Engineer: The target is a putative type VI secretion protein from Escherichia coli: MNIVECYMPVFKLISSVRVFPEEYSDYDSTRKNIINTVEEAVRNSEKMSLSDSELDAAFYAVIVMLDEAILCSELPCRKEWRDNLLQIKYFGHSTGGVEFFYKLDKVIESGSQAGWVFLLCLLLGFQR

The starting binder is a nanobody, numbered sequentially along its chain: QVQLQESGGGLVQAGGSLRLSCAASGHTSDFRAMGWFRQAPGKEREFVGAIRLISGKTSYADSVKDRFTISRDNAKNTVYLEMNNLKPEDTAVYYCAANIYYSGGVSSEENYNYWGQGTQVTVSS

Folding the sequences together gives this model.
Amino acid sequence: MNIVECYMPVFKLISSVRVFPEEYSDYDSTRKNIINTVEEAVRNSEKMSLSDSELDAAFYAVIVMLDEAILCSELPCRKEWRDNLLQIKYFGHSTGGVEFFYKLDKVIESGSQAGWVFLLCLLLGFQR
Amino acid sequence: QVQLQESGGGLVQAGGSLRLSCAASGHTSDFRAMGWFRQAPGKEREFVGAIRLISGKTSYADSVKDRFTISRDNAKNTVYLEMNNLKPEDTAVYYCAANIYYSGGVSSEENYNYWGQGTQVTVSS
Repeated sequence: MNIVECYMPVFKLISSVRVFPEEYSDYDSTRKNIINTVEEAVRNSEKMSLSDSELDAAFYAVIVMLDEAILCSELPCRKEWRDNLLQIKYFGHSTGGVEFFYKLDKVIESGSQAGWVFLLCLLLGFQR
Repeated sequence: QVQLQESGGGLVQAGGSLRLSCAASGHTSDFRAMGWFRQAPGKEREFVGAIRLISGKTSYADSVKDRFTISRDNAKNTVYLEMNNLKPEDTAVYYCAANIYYSGGVSSEENYNYWGQGTQVTVSS
């Protein structure tokens, strides 16, 4: 199992949220579902023989992608999500596009498996 | 309010063993990692080891690797530092710390949001 496969349930869930936003109208249950799915993926990824830097980079990309995908979606609870970004929960601040691409460049230069997670996050973050 | 309380420090002979405990109270559900740091007299505080709370993965400073072990008791919200084959250079105040942000590695003290008061460990020759 590679790190992309560890995060596949997250990618499937956010795709479903974007395609069927009315099925995710309750903020509390949707947020719990998303957080539980992400944290299970983290647990699985941390069982791999990857560096802390590589694990942290993949997690960063997924969290940024999730916030972007939700805020750009037709999800009814977008306003509640905007007030409770995952980036704030996990990083204490929101991150800009420059930081995202800087981290992507570093991951690609190192040949890290996290690079595939970043690329997939870019693809899913631009799907509407 | 988050509080971290260390215990188990004391005086021990070189070659001996000691177990430190760190009990966390308050809002701890957002903790990502808990770590141990130490500060010897006249020296900067240095990383000893940490445990990632979701996975249980542990990391250690090279100077204590194979001698120290970190474990946790989820039911008691407590993290332990088992120190074996202690040496006089392990003498220090040991601090427990908790990280709530994924903003870097677990070995850098600037990534830790909450700190205990510390417990003294003294290793005599």

Analyst: All structures and binding outcomes here are computational predictions, and none comes from an assay.

Engineer: What does G105I, in the binder's CDR3, do in the first round?

Analyst: Predicted affinity is lower, so the starting design remains the template, the best design so far. Gly105 only grazes the target's Asp56, and with isoleucine the binder cannot be placed reliably. A branched hydrocarbon may be a poor neighbor for that carboxylate.

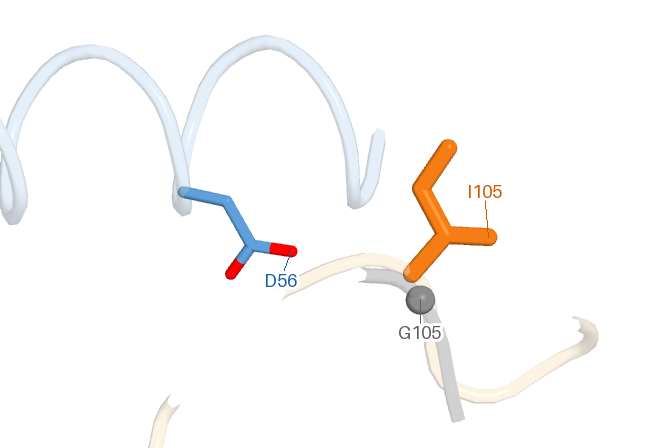
G105I is shown near target Asp56, with the old side chain gray, the new one orange and target residues blue. Each close-up shows one of several predicted models, with close polar atoms joined by dashes; the text goes by what most predictions agree on, which may be fewer bonds.

Engineer: What about I54D, in CDR2?

Analyst: It lowers predicted affinity. Ile54 rests against the target's Glu39, Val42 and Arg43, while the aspartate variant has no dependable pose. The replacement probably gives up nonpolar contact with Val42 and brings a negative charge too close to Glu39.

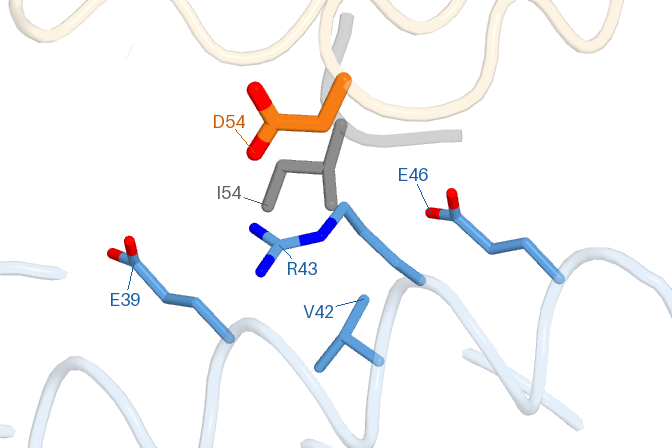
I54D is shown with target Glu39, Val42, Arg43 and Glu46.

Engineer: How does R32K fare in CDR1?

Analyst: Predicted affinity is higher, and this becomes the template. Arg32 has no lasting target contact, whereas Lys32 lies against the target's Tyr90, despite the like charge of nearby Lys89. Elsewhere, binder Gly104 gains a backbone hydrogen bond to target Asp56, and binder Asp30 loses its salt bridge with Lys89. The gains appear to outweigh the costs.

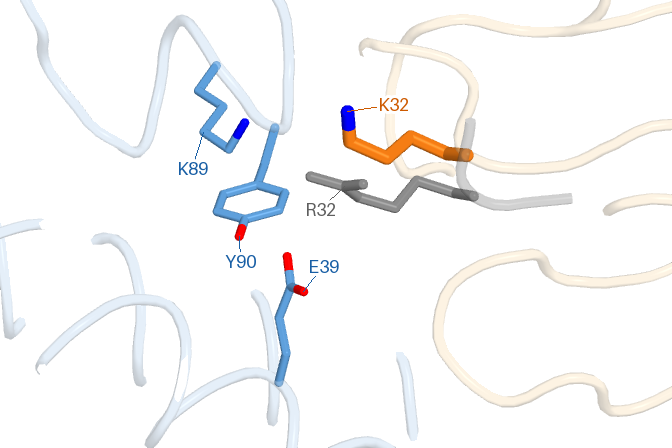
R32K is shown with target Glu39, Lys89 and Tyr90.

Engineer: What happens with R52G in CDR2 and S103G in CDR3 together?

Analyst: Predicted affinity is far lower, and no convincing complex emerges. In the template, Arg52 leans on the target's Glu46 and forms a salt bridge with its Asp52, while Ser103 just brushes its Asp56. Losing arginine beside this acidic patch is the likelier cause, but the round does not separate the replacements.

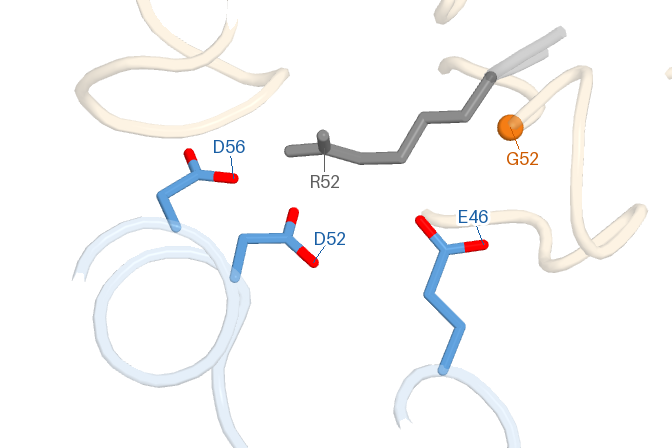
R52G is shown with target Glu46, Asp52 and Asp56.

Engineer: And the CDR3 pair G104A and G105H?

Analyst: Together they give higher predicted affinity, and both join Lys32 in the template. Ala104 keeps the backbone hydrogen bond to target Asp56 and adds packing against target Asp52 and Leu55. Where Gly105 hardly reaches Asp56, His105 hydrogen-bonds to it and also contacts Asp52. A methyl group and a polar ring seem to fill space the glycines leave empty.

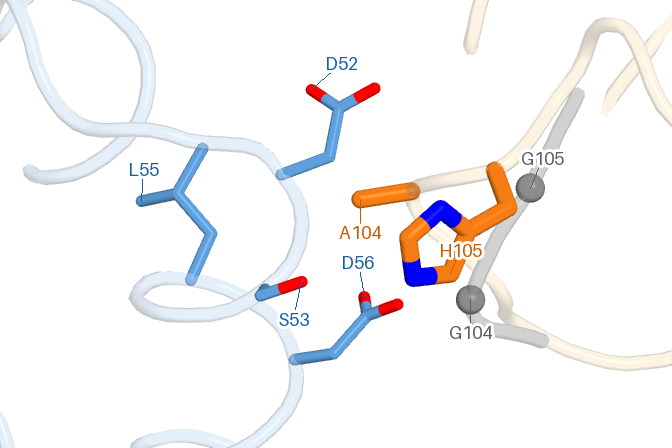
G104A and G105H are shown with target Asp52, Ser53, Leu55 and Asp56, with the old binder laid onto the new pose.

Engineer: What if H105G restores the glycine while Ala104 stays?

Analyst: Predicted affinity comes out lower, so the template keeps His105. Glycine loses the contacts with target Asp52 and Asp56, and binder Arg52 loses its packing and salt bridge with target Glu46. This isolates a contribution from histidine, which can hydrogen-bond to the acidic patch as the isoleucine tried earlier cannot.

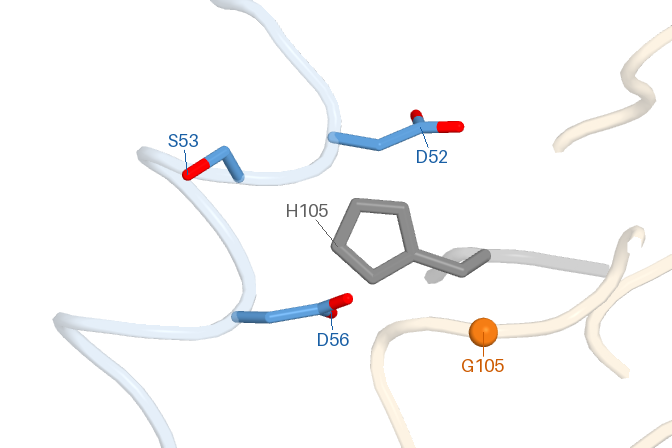
H105G is shown with target Asp52, Ser53 and Asp56.

Engineer: What comes of Y101N, also in CDR3?

Analyst: Predicted affinity is about the same, and the template keeps Tyr101. The tyrosine spreads over the target's Tyr90, Phe91 and Gly92, while asparagine retains only Phe91. Binder Lys32 also no longer sits close to target Lys89, which might offset the lost packing, or the ring may simply add little.

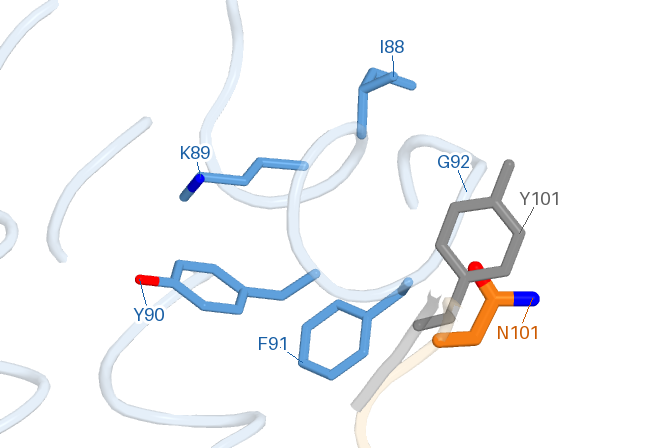
Y101N is shown with the target stretch from Ile88 to Gly92.

Engineer: And Y102D, next door?

Analyst: That makes predicted affinity far lower, with no trustworthy pose. Tyr102 nestles against the target's Val42, Phe59 and Tyr90, hydrogen-bonds to its Glu46 and pairs backbone to backbone with Tyr90. Aspartate would put a short, charged group among those nonpolar surfaces and near another acid.

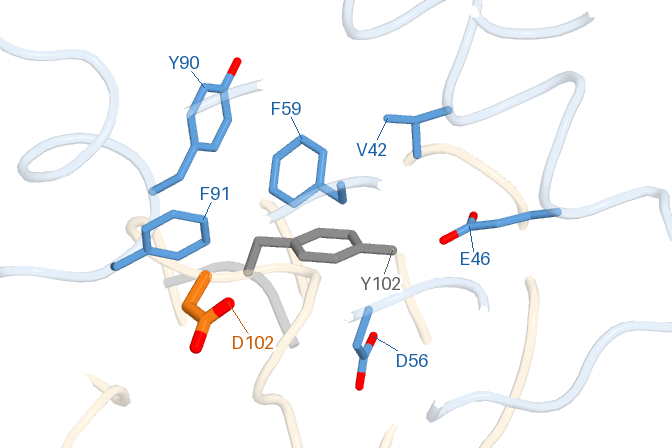
Y102D is shown with target Val42, Glu46, Phe59 and Tyr90.

Engineer: Back in CDR1, what does K32Q do?

Analyst: It leaves predicted affinity essentially unchanged, so Lys32 stays. Glutamine removes the positive charge beside target Lys89 but only skims Tyr90, while binder Ile54 gains packing against target Arg43. These gains and losses may cancel.

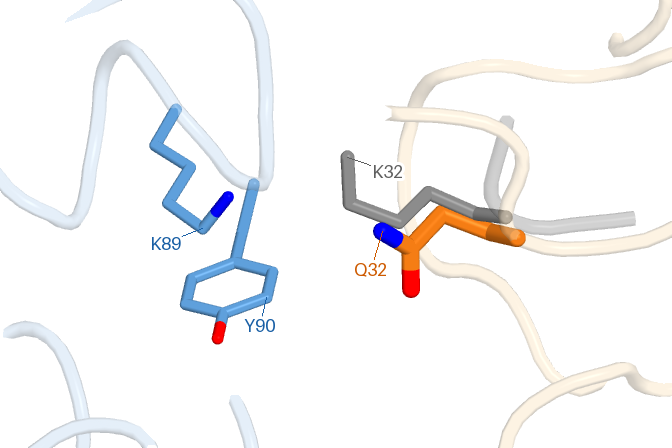
K32Q is shown with target Lys89 and Tyr90.

Engineer: How does Y102G in CDR3 compare with the template?

Analyst: Its predicted affinity is much lower, and the binder's placement becomes uncertain. Glycine has no side chain to cover the target's Val42, Phe59 and Tyr90 or reach its Glu46. Since no charge is added this time, losing tyrosine itself appears costly, perhaps compounded by a more flexible loop.

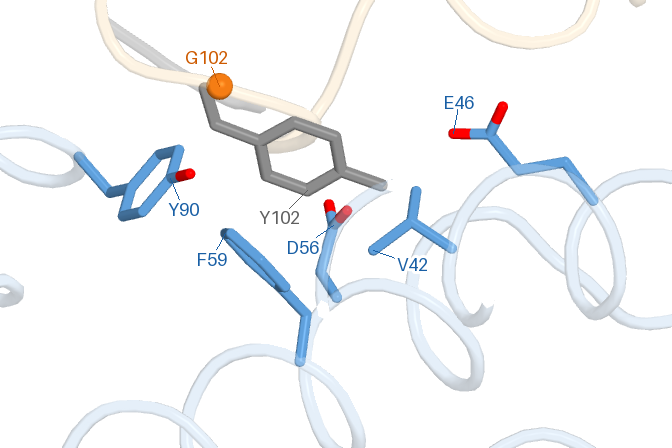
Y102G is shown with target Val42, Glu46, Phe59 and Tyr90.

Engineer: What about combining I54K in CDR2 with A104K in CDR3?

Analyst: The pair has far lower predicted affinity and no well-defined binding mode. In the template, Ile54 touches target Glu39 and Val42 and makes a backbone hydrogen bond to Arg43, while Ala104 fits against target Asp52 and Leu55. Long, charged lysines may disrupt this packing despite the nearby acids, though neither can be blamed individually.

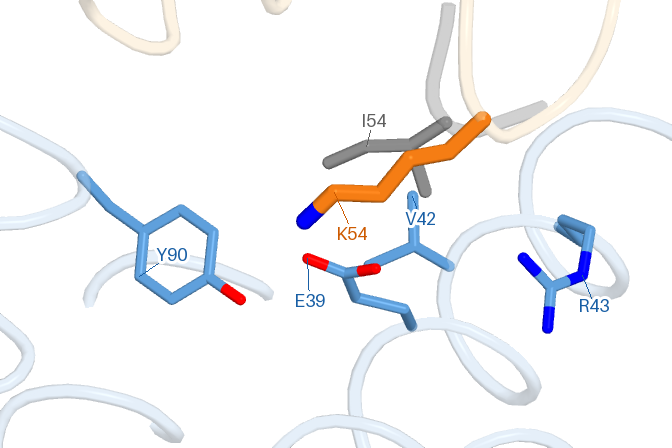
I54K is shown with target Glu39, Val42, Arg43 and Tyr90, with the variant laid onto the earlier design's pose.

Engineer: Where does R52F in CDR2 land?

Analyst: Predicted affinity is lower than the template's. Phenylalanine still rests on the target's Glu46, but arginine's salt bridges to that residue and to target Asp52 are gone. This suggests that positive charge matters here beyond filling the space.

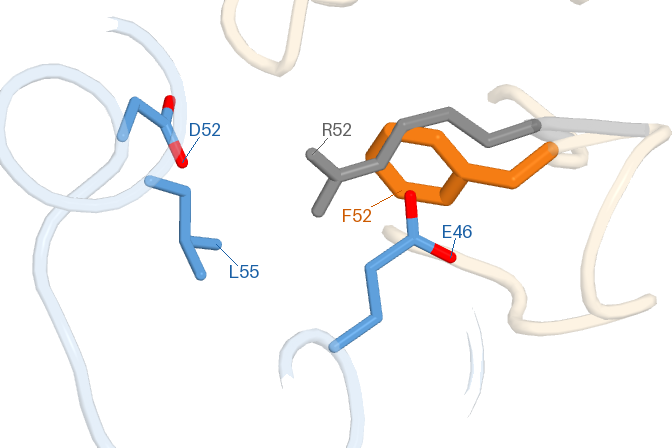
R52F is shown with target Glu46, Asp52 and Leu55.

Engineer: What is the effect of A104I in CDR3?

Analyst: Predicted affinity ends up far lower. Isoleucine contacts the target's Asp52 and Asp56, but loses alanine's packing against Leu55 and the backbone hydrogen bond to Asp56. Binder His105 also loses its hold on both aspartates. The branched side chain probably pushes the loop out of position.

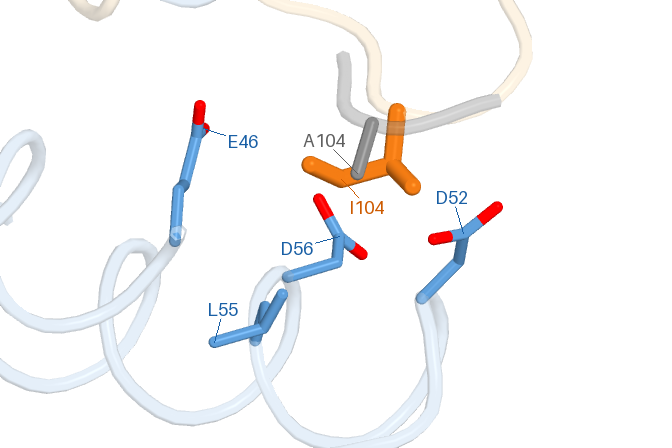
A104I is shown with target Glu46, Asp52, Leu55 and Asp56.

Engineer: And Y102A, in the same loop?

Analyst: Predicted affinity is far lower, and no reliable pose appears. A methyl group cannot span the target's Val42, Phe59 and Tyr90 or hydrogen-bond to its Glu46. Alanine has neither aspartate's charge nor glycine's flexibility, so the missing tyrosine side chain is the simplest explanation for all three results.

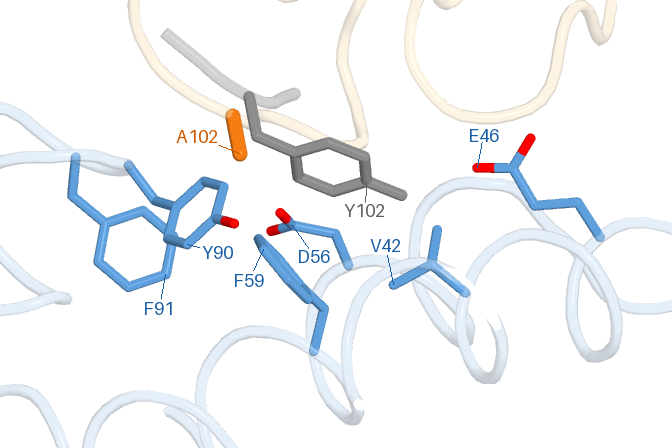
Y102A is shown with target Val42, Glu46, Phe59 and Tyr90.

Engineer: How does the round with S55D in CDR2 turn out?

Analyst: It yields much lower predicted affinity. Ser55 tucks against the target's Arg43 and Glu46 and hydrogen-bonds to the latter, while the aspartate variant cannot be positioned with confidence. Exchanging a hydroxyl for a carboxylate likely turns that bond into repulsion.

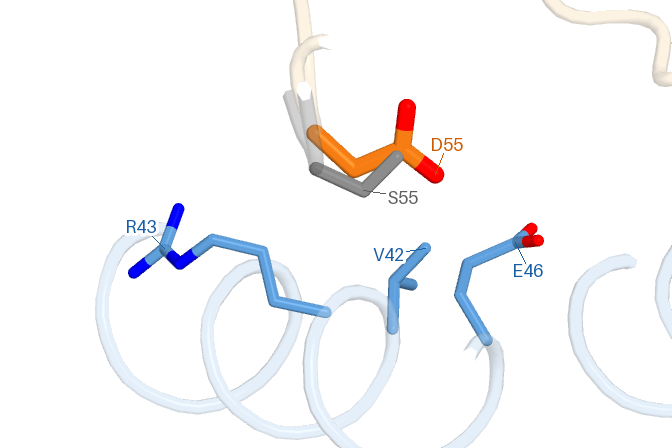
S55D is shown with target Val42, Arg43 and Glu46.

Engineer: What about S55W at that position?

Analyst: Here too, predicted affinity is far lower. Tryptophan reaches the target's Val42, Glu46, Asp56 and Phe59, but gives up serine's Arg43 contact and its hydrogen bond to Glu46. Binder Arg52 also stops packing against Glu46. The broader contact apparently cannot make up for disturbing that polar arrangement.

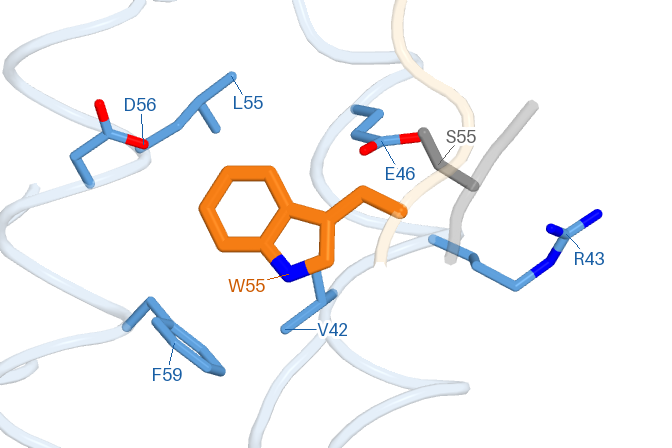
S55W is shown with target Val42, Arg43, Glu46, Asp56 and Phe59.

Engineer: What does K32F do in CDR1?

Analyst: It gives higher predicted affinity and becomes the template. Phenylalanine keeps the packing against target Tyr90 without placing a positive charge near Lys89, a combination that arginine, lysine and glutamine all miss and that plausibly explains the gain. Elsewhere, binder Ile54 gains packing against target Arg43, and binder Lys57 loses packing against target Glu46.

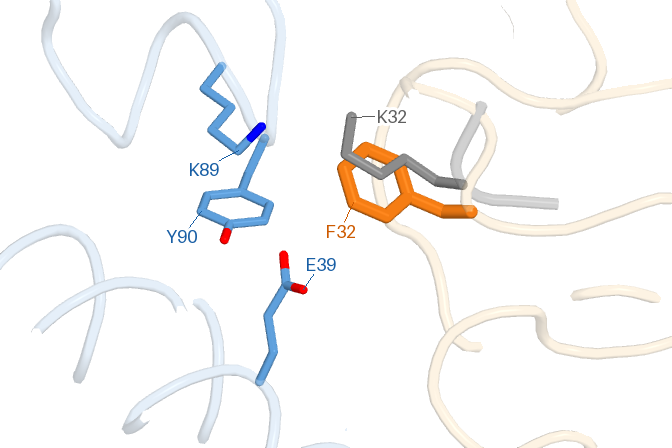
K32F is shown with target Glu39, Lys89 and Tyr90.

Engineer: Which design is best overall?

Analyst: The one carrying R32F, G104A and G105H relative to the start. Its predicted affinity is far higher than the starting nanobody's, and its interface is modelled with confidence. Its sequence is: QVQLQESGGGLVQAGGSLRLSCAASGHTSDFFAMGWFRQAPGKEREFVGAIRLISGKTSYADSVKDRFTISRDNAKNTVYLEMNNLKPEDTAVYYCAANIYYSAHVSSEENYNYWGQGTQVTVSS

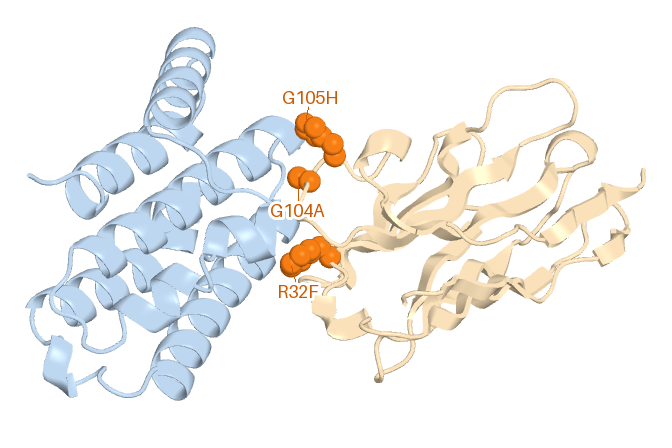
The whole final complex is shown with the target pale blue, the binder pale orange and the side chains that differ from the start as orange spheres.

Engineer: So what does this target want from a binder?

Analyst: The predictions favor aromatic rings around the target's Tyr90. Binder Tyr102 is the clearest anchor, also covering target Val42 and Phe59 and hydrogen-bonding to Glu46. Phenylalanine is the best residue tried at binder position 32, whereas position 101 tolerates asparagine in place of its ring.

Facing the target's acidic Glu46, Asp52 and Asp56, they favor a positive arginine at binder position 52, a small hydrogen-bond donor such as serine at 55, a compact alanine at 104 and histidine at 105. In the final model, that histidine lies against target Asp52 and Ser53 without the earlier bond to Asp56, so its fit may matter as much as its hydrogen bonding. Binder position 54 suits a nonpolar isoleucine over target Val42.

The predictions argue against acids at binder positions 54, 55 and 102, shrinking Tyr102, removing Arg52's charge and putting lysines at 54 and 104 together. They also disfavor hydrophobic bulk where the fit seems tight or polar, as with tryptophan at 55 and isoleucine at 104 or 105.